# Supplementary Note: Substitutions in a Nanobody Against a Muconolactone Delta-Isomerase Family Protein

The target is a muconolactone Delta-isomerase family protein from Actinomycetes.

Target sequence: MEFLVRLETQLPATMSPAERNALLERESAQGRELRRDGVIKAIWRLPGRLANVGIWTVDGAEALHSALASLPAWPWMTVTVTTLAAHPLMSDETQQSSPGARPPAEVPQKSACRILPGQSACCDSR

Starting nanobody, numbered sequentially along the chain: DVQLQASGGGSVQAGGSLRLSCVASQNIYSLAAMGWYRQVPGSQRERVALILSDSTRYAGSVEGRFTISRDNAKNSIYLQMNNLKPEDSAVYYCRALSARQYWGQGTQVTVSS

Predicted structure:
């Protein structure tokens, strides 16, 4: 299942700059793991705030909750989730490109996120 | 807390096949991701295969030879390993992602020429 996830982090004003930086570094590391696992399919910063929006792919709502709870900043996050479904326009584009061909493949954006021997990251953060 | 029990390792001749199994202590639909990793002594663990929703991903060195699958009724994932090579010899670990990462006990795979 795919979910549109908007998340914003509000860190306490009493958190020191060193604590903030350490937390955000751990957050980024976990975000990269979620990208490598394919849980975060796409993600964008929301300019001007400590926030992002992304497409998350998991089996369902319970799995999504587990993935969100794995983020170190979880206690300070506000999360909005919208469930997504396949849109016929995406299927029409696939069908048009191969008349009489095999059934449509999955959604066309297979990120070439491949796990390679000795490589620590498959899909680099930009 | 998620417990993972990996099994199915053993010794096999090059070109042979093995199937690894991993049983989770809870419904695997509640887990964010599952997969197989391997490690040889003195090296870091490397990703072998991942399964997420209805998607699978493989390390380039095993693509076309290994297949990851799952059985939700048995809370299990599997790694079918075909055309095994001596360089596939390692300890194989099952991994699950939830609120934290969980690792099974390793299972040894030894491929002799």
């Amino acid at each position: 299942m795919e979910f549109l996830v908007r998340l914003e982090t509000q860190l306490p004003a009493t958190m020191s700059p060193a604590e903030r930086n350490a937390l955000l570094e751990r957050e980024s590391a976990q975000g990269r793991e979620l990208r490598r696992d394919g849980v975060i399919k796409a993600i964008w910063r929301l300019p001007g705030r400590l926030a992002n929006v992304g497409i998350w792919t998991v089996d369902g709502a319970e799995a999504l909750h587990s993935a969100l709870a794995s983020l170190p900043a979880w206690p300070w996050m506000t999360v909005t989730v919208t469930t997504l479904a396949a849109h016929p326009l995406m299927s029409d584009e696939t069908q048009q490109s191969s008349p009489g061909a095999r059934p449509p493949a999955e959604v066309p954006q297979k990120s070439a996120c491949r796990i390679l021997p000795g490589q620590s990251a498959c899909c680099d953060s930009r | 807390d998620v417990q993972l029990q990996a099994s199915g390792g053993g010794s096999v001749q090059a070109g042979g096949s093995l199937r690894l199994s991993c049983v989770a202590s809870q419904n695997i639909y509640s887990l964010a991701a599952m997969g197989w990793y391997r490690q040889v002594p003195g090296s870091q663990r490397e990703r072998v295969a991942l399964i997420l929703s209805d998607s699978t991903r493989y390390a380039g060195s095993v693509e076309g030879r290994f297949t990851i699958s799952r059985d939700n009724a048995k809370n299990s994932i599997y790694l079918q390993m075909n055309n095994l090579k001596p360089e596939d010899s390692a300890v194989y670990y099952c991994r699950a992602l939830s609120a934290r990462q969980y690792w099974g006990q390793g299972t040894q795979v030894t491929v002799s020429s």

Everything said here about structure and binding comes from computational prediction, not from measurement.

## CDR1 and CDR2 at the Asp37 helix

The first round combined Ala32 to Gln in CDR1 with Leu50 to His in CDR2. The variant ranked lower than the starting design, which remained the working design. Ala32 had rested against target Ala67, and Leu50 against target Asp37. The model gave no reliable placement for the variant, so its new contacts are unknown. Gln is much larger than Ala and may have crowded the small Ala67, but the two substitutions cannot be separated.

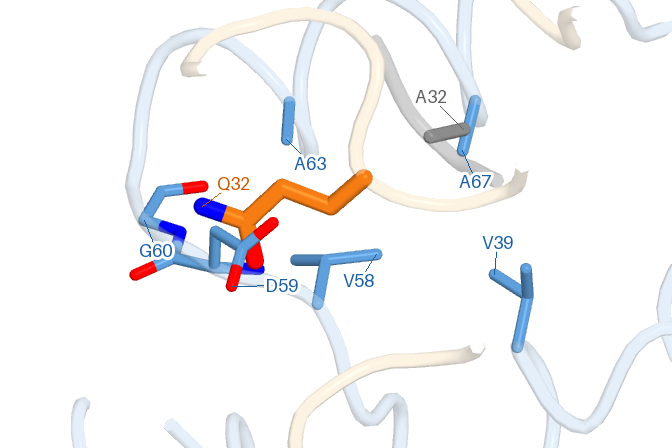
Binder Ala32 to Gln, laid onto the earlier design's pose, with the old side chain in gray, the new one in orange and target residues including Ala63 and Ala67 in blue. Each close-up shows one of several predicted models, with close polar atoms joined by dashes; the text goes by what most predictions agree on, which may be fewer bonds.

## CDR3 and the target helices

The next round paired two CDR3 substitutions, Leu97 to Arg and Ala99 to Thr. Predicted affinity increased, and the variant became the working design. Leu97 had only grazed target Gln30, Leu34 and Asp37, whereas Arg97 formed a salt bridge with Asp37. Thr99 settled against target Ala69, where Ala99 had made slight contact. Some contacts disappeared elsewhere: Ser30's backbone hydrogen bond to Ser66, Ala32's contact with Ala67 and Arg47's with Arg36. A positive charge facing Asp37 probably outweighed these losses, though Thr99 may have contributed.

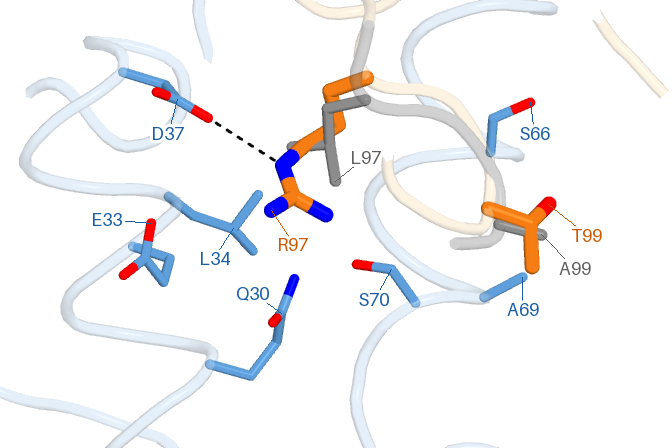
Binder Leu97 to Arg and Ala99 to Thr, with target residues including Glu33, Asp37 and Ala69.

## Loop positions around Asp59, Met1 and Asp37

Tyr29 to Phe in CDR1 was then tested with Ser53 to His in CDR2. This pair scored below the working design, which was retained. Tyr29 had lain against target Asp59, and the side chain of Ser53 had hydrogen-bonded to the backbone of target Met1. Neither replacement was placed with confidence. His is considerably bulkier than Ser, so crowding at position 53 is one possible reason.

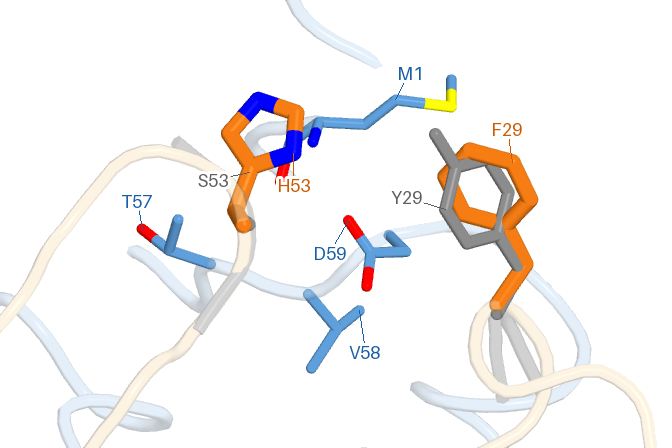
Binder Tyr29 to Phe and Ser53 to His, with target residues Met1, Thr57, Val58 and Asp59.

Another round brought together Ser30 to Gln in CDR1, Leu52 to Thr in CDR2 and Arg95 to Ala in CDR3. The variant was predicted to bind much more weakly, and the working design stood. Before the change, Ser30 touched target Glu62, Leu52 covered Gly38, Val39 and Thr57, and Arg95 held a salt bridge with Asp37. The variant's pose was too uncertain to show what replaced them. Ala cannot form that salt bridge, which probably accounts for part of the drop.

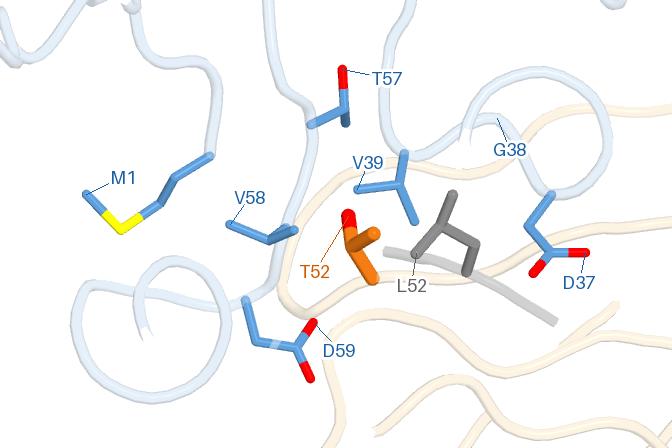
Binder Leu52 to Thr, with target residues including Gly38, Val39 and Thr57.

Arg57 to Val in CDR2 was joined by Arg95 to Gly in CDR3. It ranked far lower, leaving the working design in place. Arg57 had made only slight contact with target Arg35, Arg36 and Gly38, while Arg95 had its salt bridge with Asp37. No dependable pose emerged. Losing the charge at position 95 is the likelier cause, but this round did not test it alone.

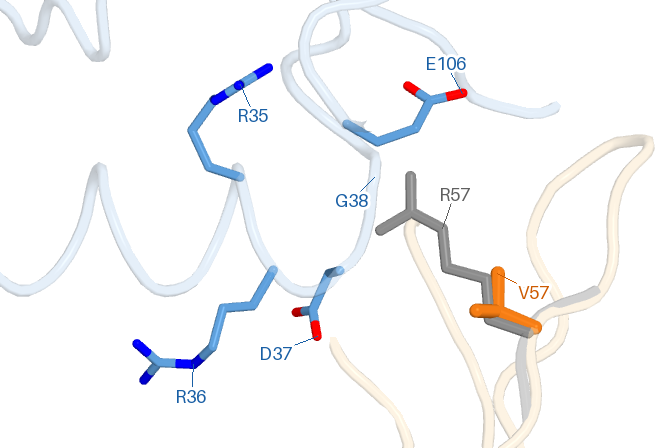
Binder Arg57 to Val, laid onto the earlier design's pose, with target residues including Arg35, Arg36 and Gly38.

The following round carried Ile28 to Phe and Ser30 to Arg in CDR1, together with Leu50 to Gln in CDR2. Predicted affinity decreased, so the working design did not change. Ile28 had brushed target Asp59, Ser30 had rested on Glu62, and Leu50 had lain against Asp37. Arg30 would place a positive charge near Glu62, which might have been expected to help. With no trustworthy pose, the contacts do not explain the result.

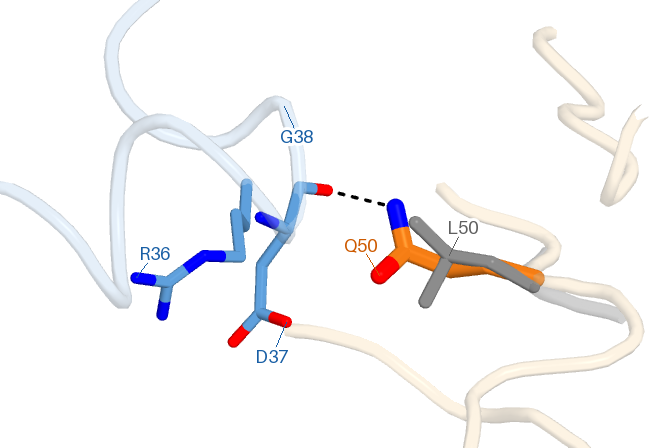
Binder Leu50 to Gln, with target residues Arg36, Asp37 and Gly38.

## CDR2 against the Gly38 loop and the Thr57 strand

Two neighboring CDR2 residues changed next: Leu52 to His and Ser53 to Ala. The variant scored above its predecessor and became the working design. His52 kept contact with target Gly38 and Thr57 but lost Leu52's contact with Val39. Ala53 gave up the hydrogen bond to Met1's backbone and instead lay against Thr57 and Val58. The small, nonpolar Ala plausibly suits Val58, although the round does not show which substitution mattered more.

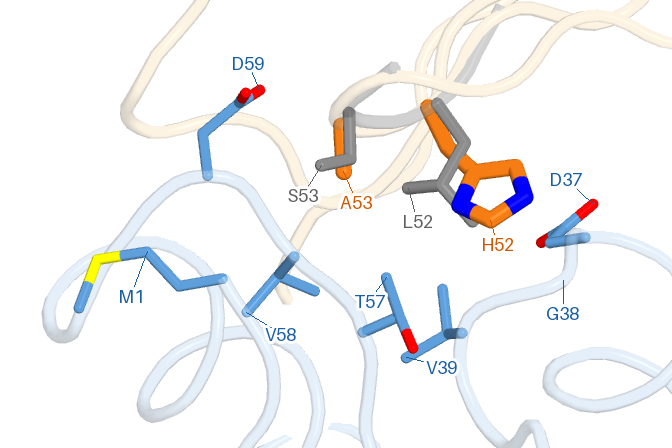
Binder Leu52 to His and Ser53 to Ala, with target residues including Met1, Gly38, Thr57 and Val58.

His52 to Met was tried alongside Thr99 to Gly in CDR3. This combination ranked far below the working design, which was carried on unchanged. His52 had touched Gly38 and Thr57, and Thr99 had touched Ala69; neither new residue had a confident placement. Gly has no side chain with which to replace Thr99's contact, a likely but unproven part of the loss.

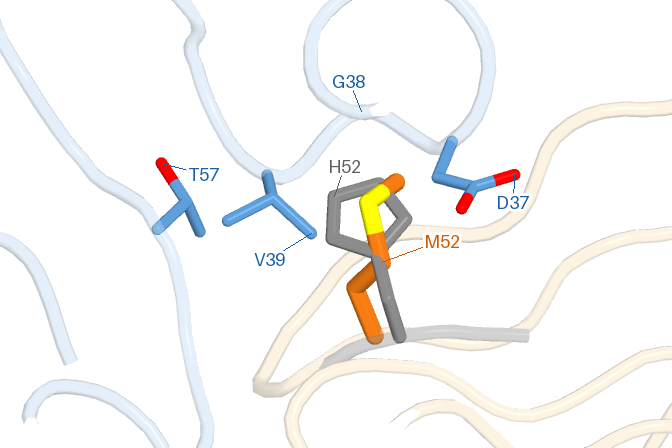
Binder His52 to Met, with target residues Asp37, Gly38, Val39 and Thr57.

## Tyr29, Arg95 and their neighbors

Tyr29 to Leu in CDR1 accompanied Arg95 to Tyr in CDR3. The outcome was a large decrease in predicted affinity, and the working design was kept. Leu29 still lay against Asp59. Tyr95 hydrogen-bonded to Asp37 and rested on it, but Arg95's salt bridges with Glu33 and Asp37 were gone. Binder Arg47, Arg57 and Thr99 gained contacts with target Arg36, the backbone of Arg36 and Ser66, respectively. These gains evidently did not compensate, perhaps because neutral Tyr cannot replace Arg's charge.

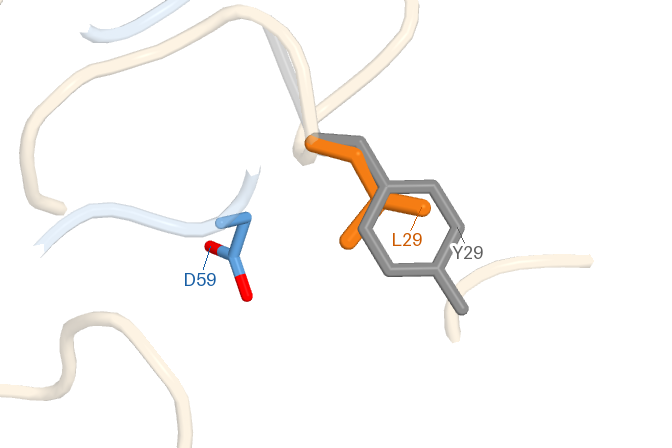
Binder Tyr29 to Leu, with target residue Asp59.

Within CDR1, Tyr29 to Trp was combined with Ala33 to Asn. The pair was expected to hurt binding badly, so the working design remained. Tyr29 had lain against Asp59 and Ala33 against Asp37, but the variant's own contacts could not be resolved. Both new side chains are larger than the old ones, so crowding may be involved.

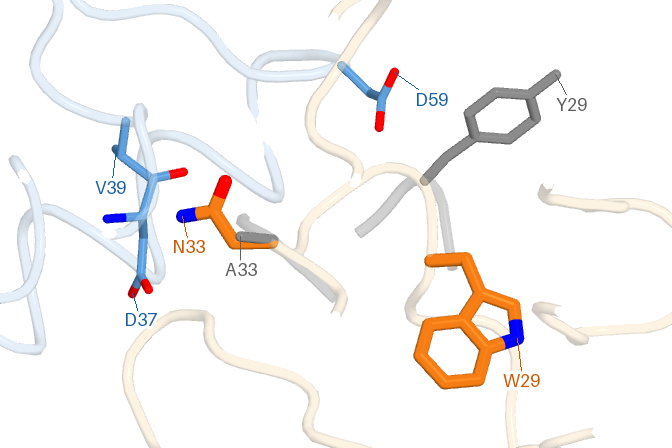
Binder Tyr29 to Trp and Ala33 to Asn, laid onto the earlier design's pose, with target residues Asp37, Val39 and Asp59.

CDR2 then received Leu50 to Phe and Ala53 to Gly. The variant ranked far lower and was not carried forward. Leu50 had rested on Asp37, and Ala53 on Thr57 and Val58. The prediction did not settle on a pose. Gly53 lacks the side chain that made the strand contact, which may have contributed.

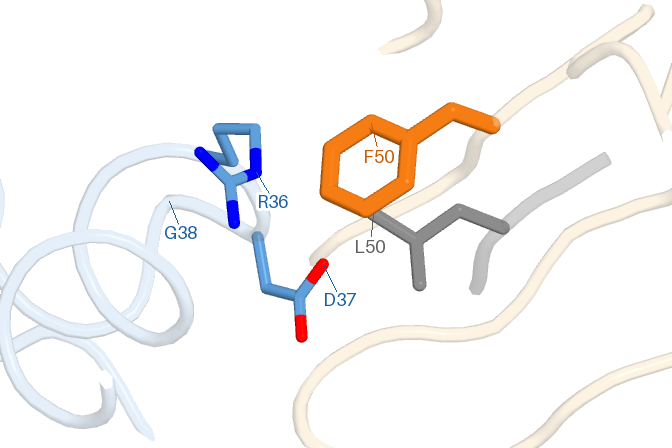
Binder Leu50 to Phe, with target residues Arg36, Asp37 and Gly38.

Leu50 to Thr was next paired with Arg97 to Val in CDR3. It scored far below the working design, which stayed as it was. Thr50 only skimmed Arg36 and Asp37. Val97 had faint contact with Gln30, Leu34, Asp37 and Ser70, replacing Arg97's firm contact with Leu34 and salt bridge with Asp37. Ser30's backbone hydrogen bond to Ser66 and Ala32's contact with Ala67 returned, while Arg47 lost its hydrogen bond to Arg36's backbone and sat near that residue's like charge. The missing charge at position 97 is a probable contributor.

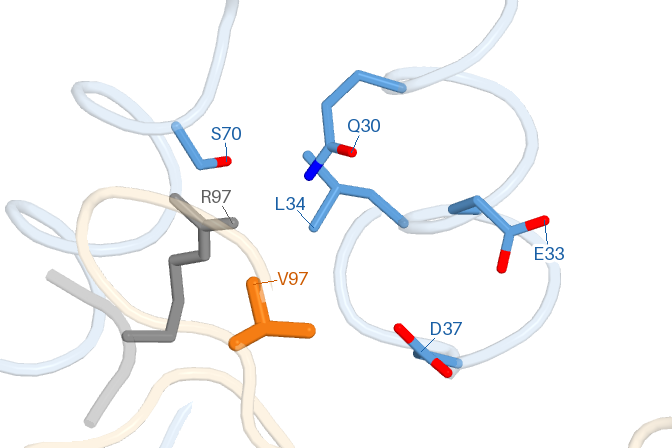
Binder Arg97 to Val, with target residues including Glu33, Leu34 and Asp37.

His52 to Leu in CDR2 was matched with Thr99 to Ala in CDR3. Predicted binding was much weaker, and the working design persisted. His52's contacts with Gly38 and Thr57 and Thr99's with Ala69 had no reliably modeled replacements. Leu lacks His's polarity, which may matter here, but the effects of the two sites remain entangled.

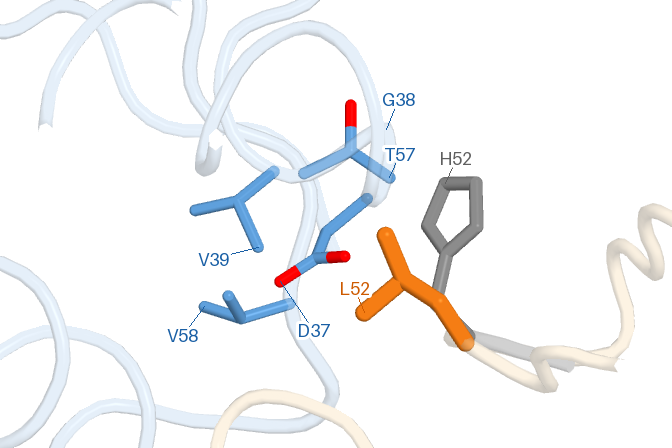
Binder His52 to Leu, with target residues including Gly38, Thr57 and Val58.

Three substitutions followed: Ala53 to Ile in CDR2, with Arg95 to His and Ser98 to Asp in CDR3. Together they ranked far below the working design, which was retained. Ala53 had rested on Thr57 and Val58, Arg95 had bridged Glu33 and Asp37, and Ser98 had lightly touched Ser66 and Ser70. The new pose was unreliable. His carries a positive charge less dependably than Arg, a plausible source of some of the loss.

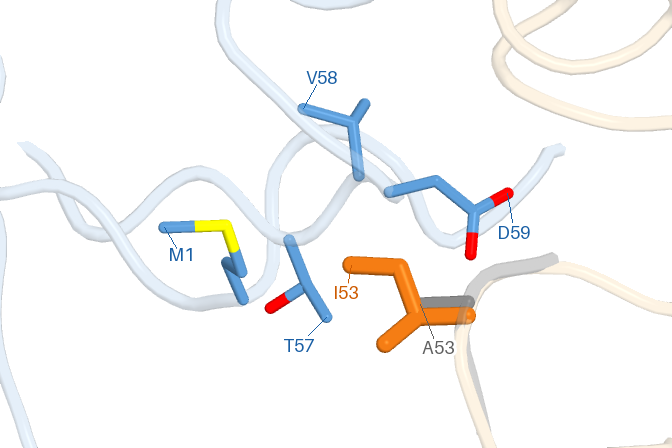
Binder Ala53 to Ile, laid onto the earlier design's pose, with target residues Met1, Thr57, Val58 and Asp59.

## The Asp59 edge and the end of CDR3

Tyr29 to Arg and Leu31 to Phe in CDR1 were combined with Arg57 to Lys in CDR2. The variant ranked higher and became the working design. Arg29 still lay against Asp59, Phe31 made the same slight contact with Asp59 and Ala63 as Leu31, and Lys57 had no lasting target contact. His52's side chain gained a hydrogen bond to Thr57's backbone. These modest changes do not clearly explain the improvement.

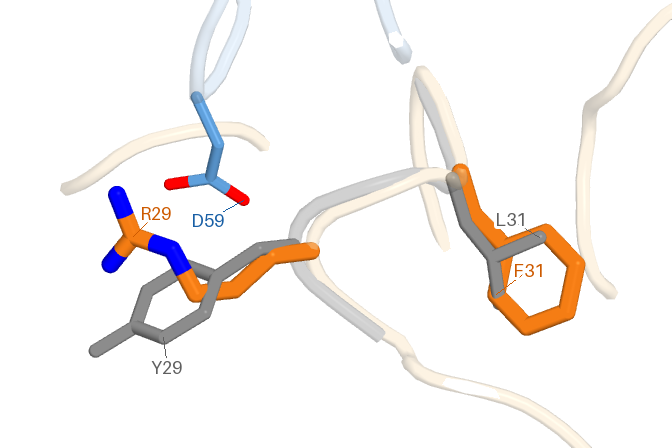
Binder Tyr29 to Arg and Leu31 to Phe, with target residue Asp59.

From there, Arg29 to Tyr was joined by Gln101 to Ile near the end of CDR3. Predicted affinity increased again, and this version became the working design. Tyr29 kept the contact with Asp59, while position 101 had no lasting target contact before or after. Arg97 newly lay against Glu33 and Asp37, but Arg95 lost its salt bridge with Glu33 and His52 its hydrogen bond to Thr57. With gains and losses mixed, the contacts leave the cause open.

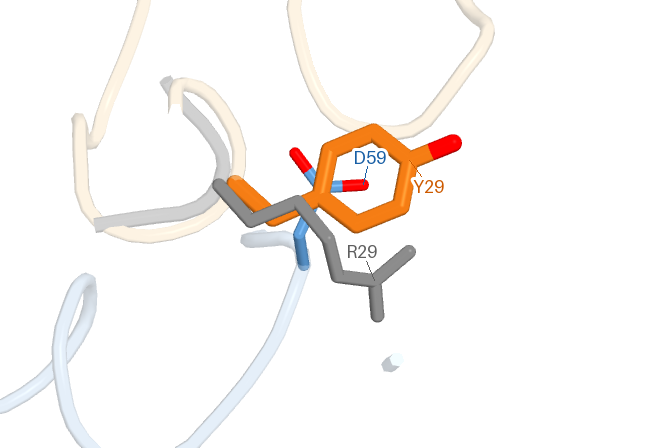
Binder Arg29 to Tyr, with target residue Asp59.

Ala53 to Ile in CDR2 was also tested with Arg97 to Asp in CDR3. This variant ranked far lower, and the working design was kept. Arg97 had formed salt bridges with Glu33 and Asp37 and lain against Leu34; Ala53 had covered Thr57 and Val58. No confident arrangement was found for the replacements. Asp97 would put a negative charge near two acidic target residues, so repulsion is a likely factor.

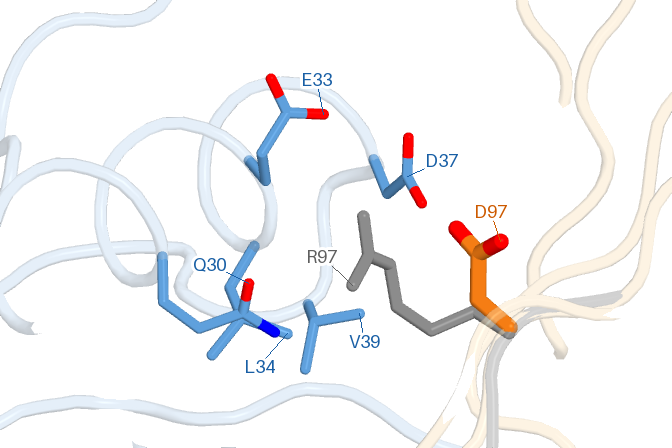
Binder Arg97 to Asp, laid onto the earlier design's pose, with target residues including Glu33, Leu34 and Asp37.

## The final design

The best design overall was the one that gained Tyr29 and Ile101 together. It ranked far above the start, from which it differs by Phe31, His52, Ala53, Lys57, Arg97, Thr99 and Ile101.

Final nanobody sequence: DVQLQASGGGSVQAGGSLRLSCVASQNIYSFAAMGWYRQVPGSQRERVALIHADSTKYAGSVEGRFTISRDNAKNSIYLQMNNLKPEDSAVYYCRARSTRIYWGQGTQVTVSS

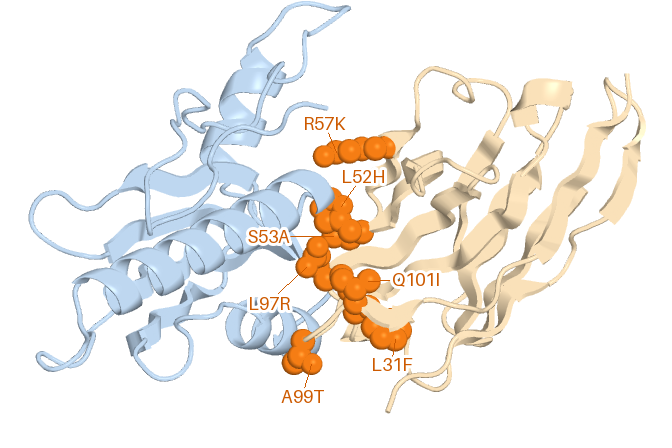
The whole final complex, with the target in pale blue, the binder in pale orange and the side chains that differ from the start as orange spheres.

## What this target wants from a binder

The predictions favor positive charge opposite the acidic patch of Glu33 and Asp37. Arg95 and Arg97 supply it in CDR3, and framework Arg47 adds a salt bridge with Asp37. Replacing Arg95 with Ala, Gly, Tyr or His, or Arg97 with Val or Asp, always accompanied a large predicted loss. Framework Arg70, never varied, pairs with Asp59.

In CDR2, Leu50 is best kept: His, Gln, Phe and Thr all appeared in lower-ranked variants. His52 is favored beside Gly38 and Thr57, and a small Ala53 beside Thr57 and Val58; Gly and the bulkier His and Ile fared worse at position 53. In CDR3, Thr99 is preferred over Gly or Ala against Ala69. In CDR1, position 29 accepted Tyr or Arg next to Asp59, while variants with Phe, Leu or Trp ranked lower.

Every substitution was tested in company, so these preferences describe combinations more firmly than single residues. The safest reading is to keep the arginines facing the acidic patch, avoid acidic residues there, and keep the CDR2 residue facing the strand small but not absent.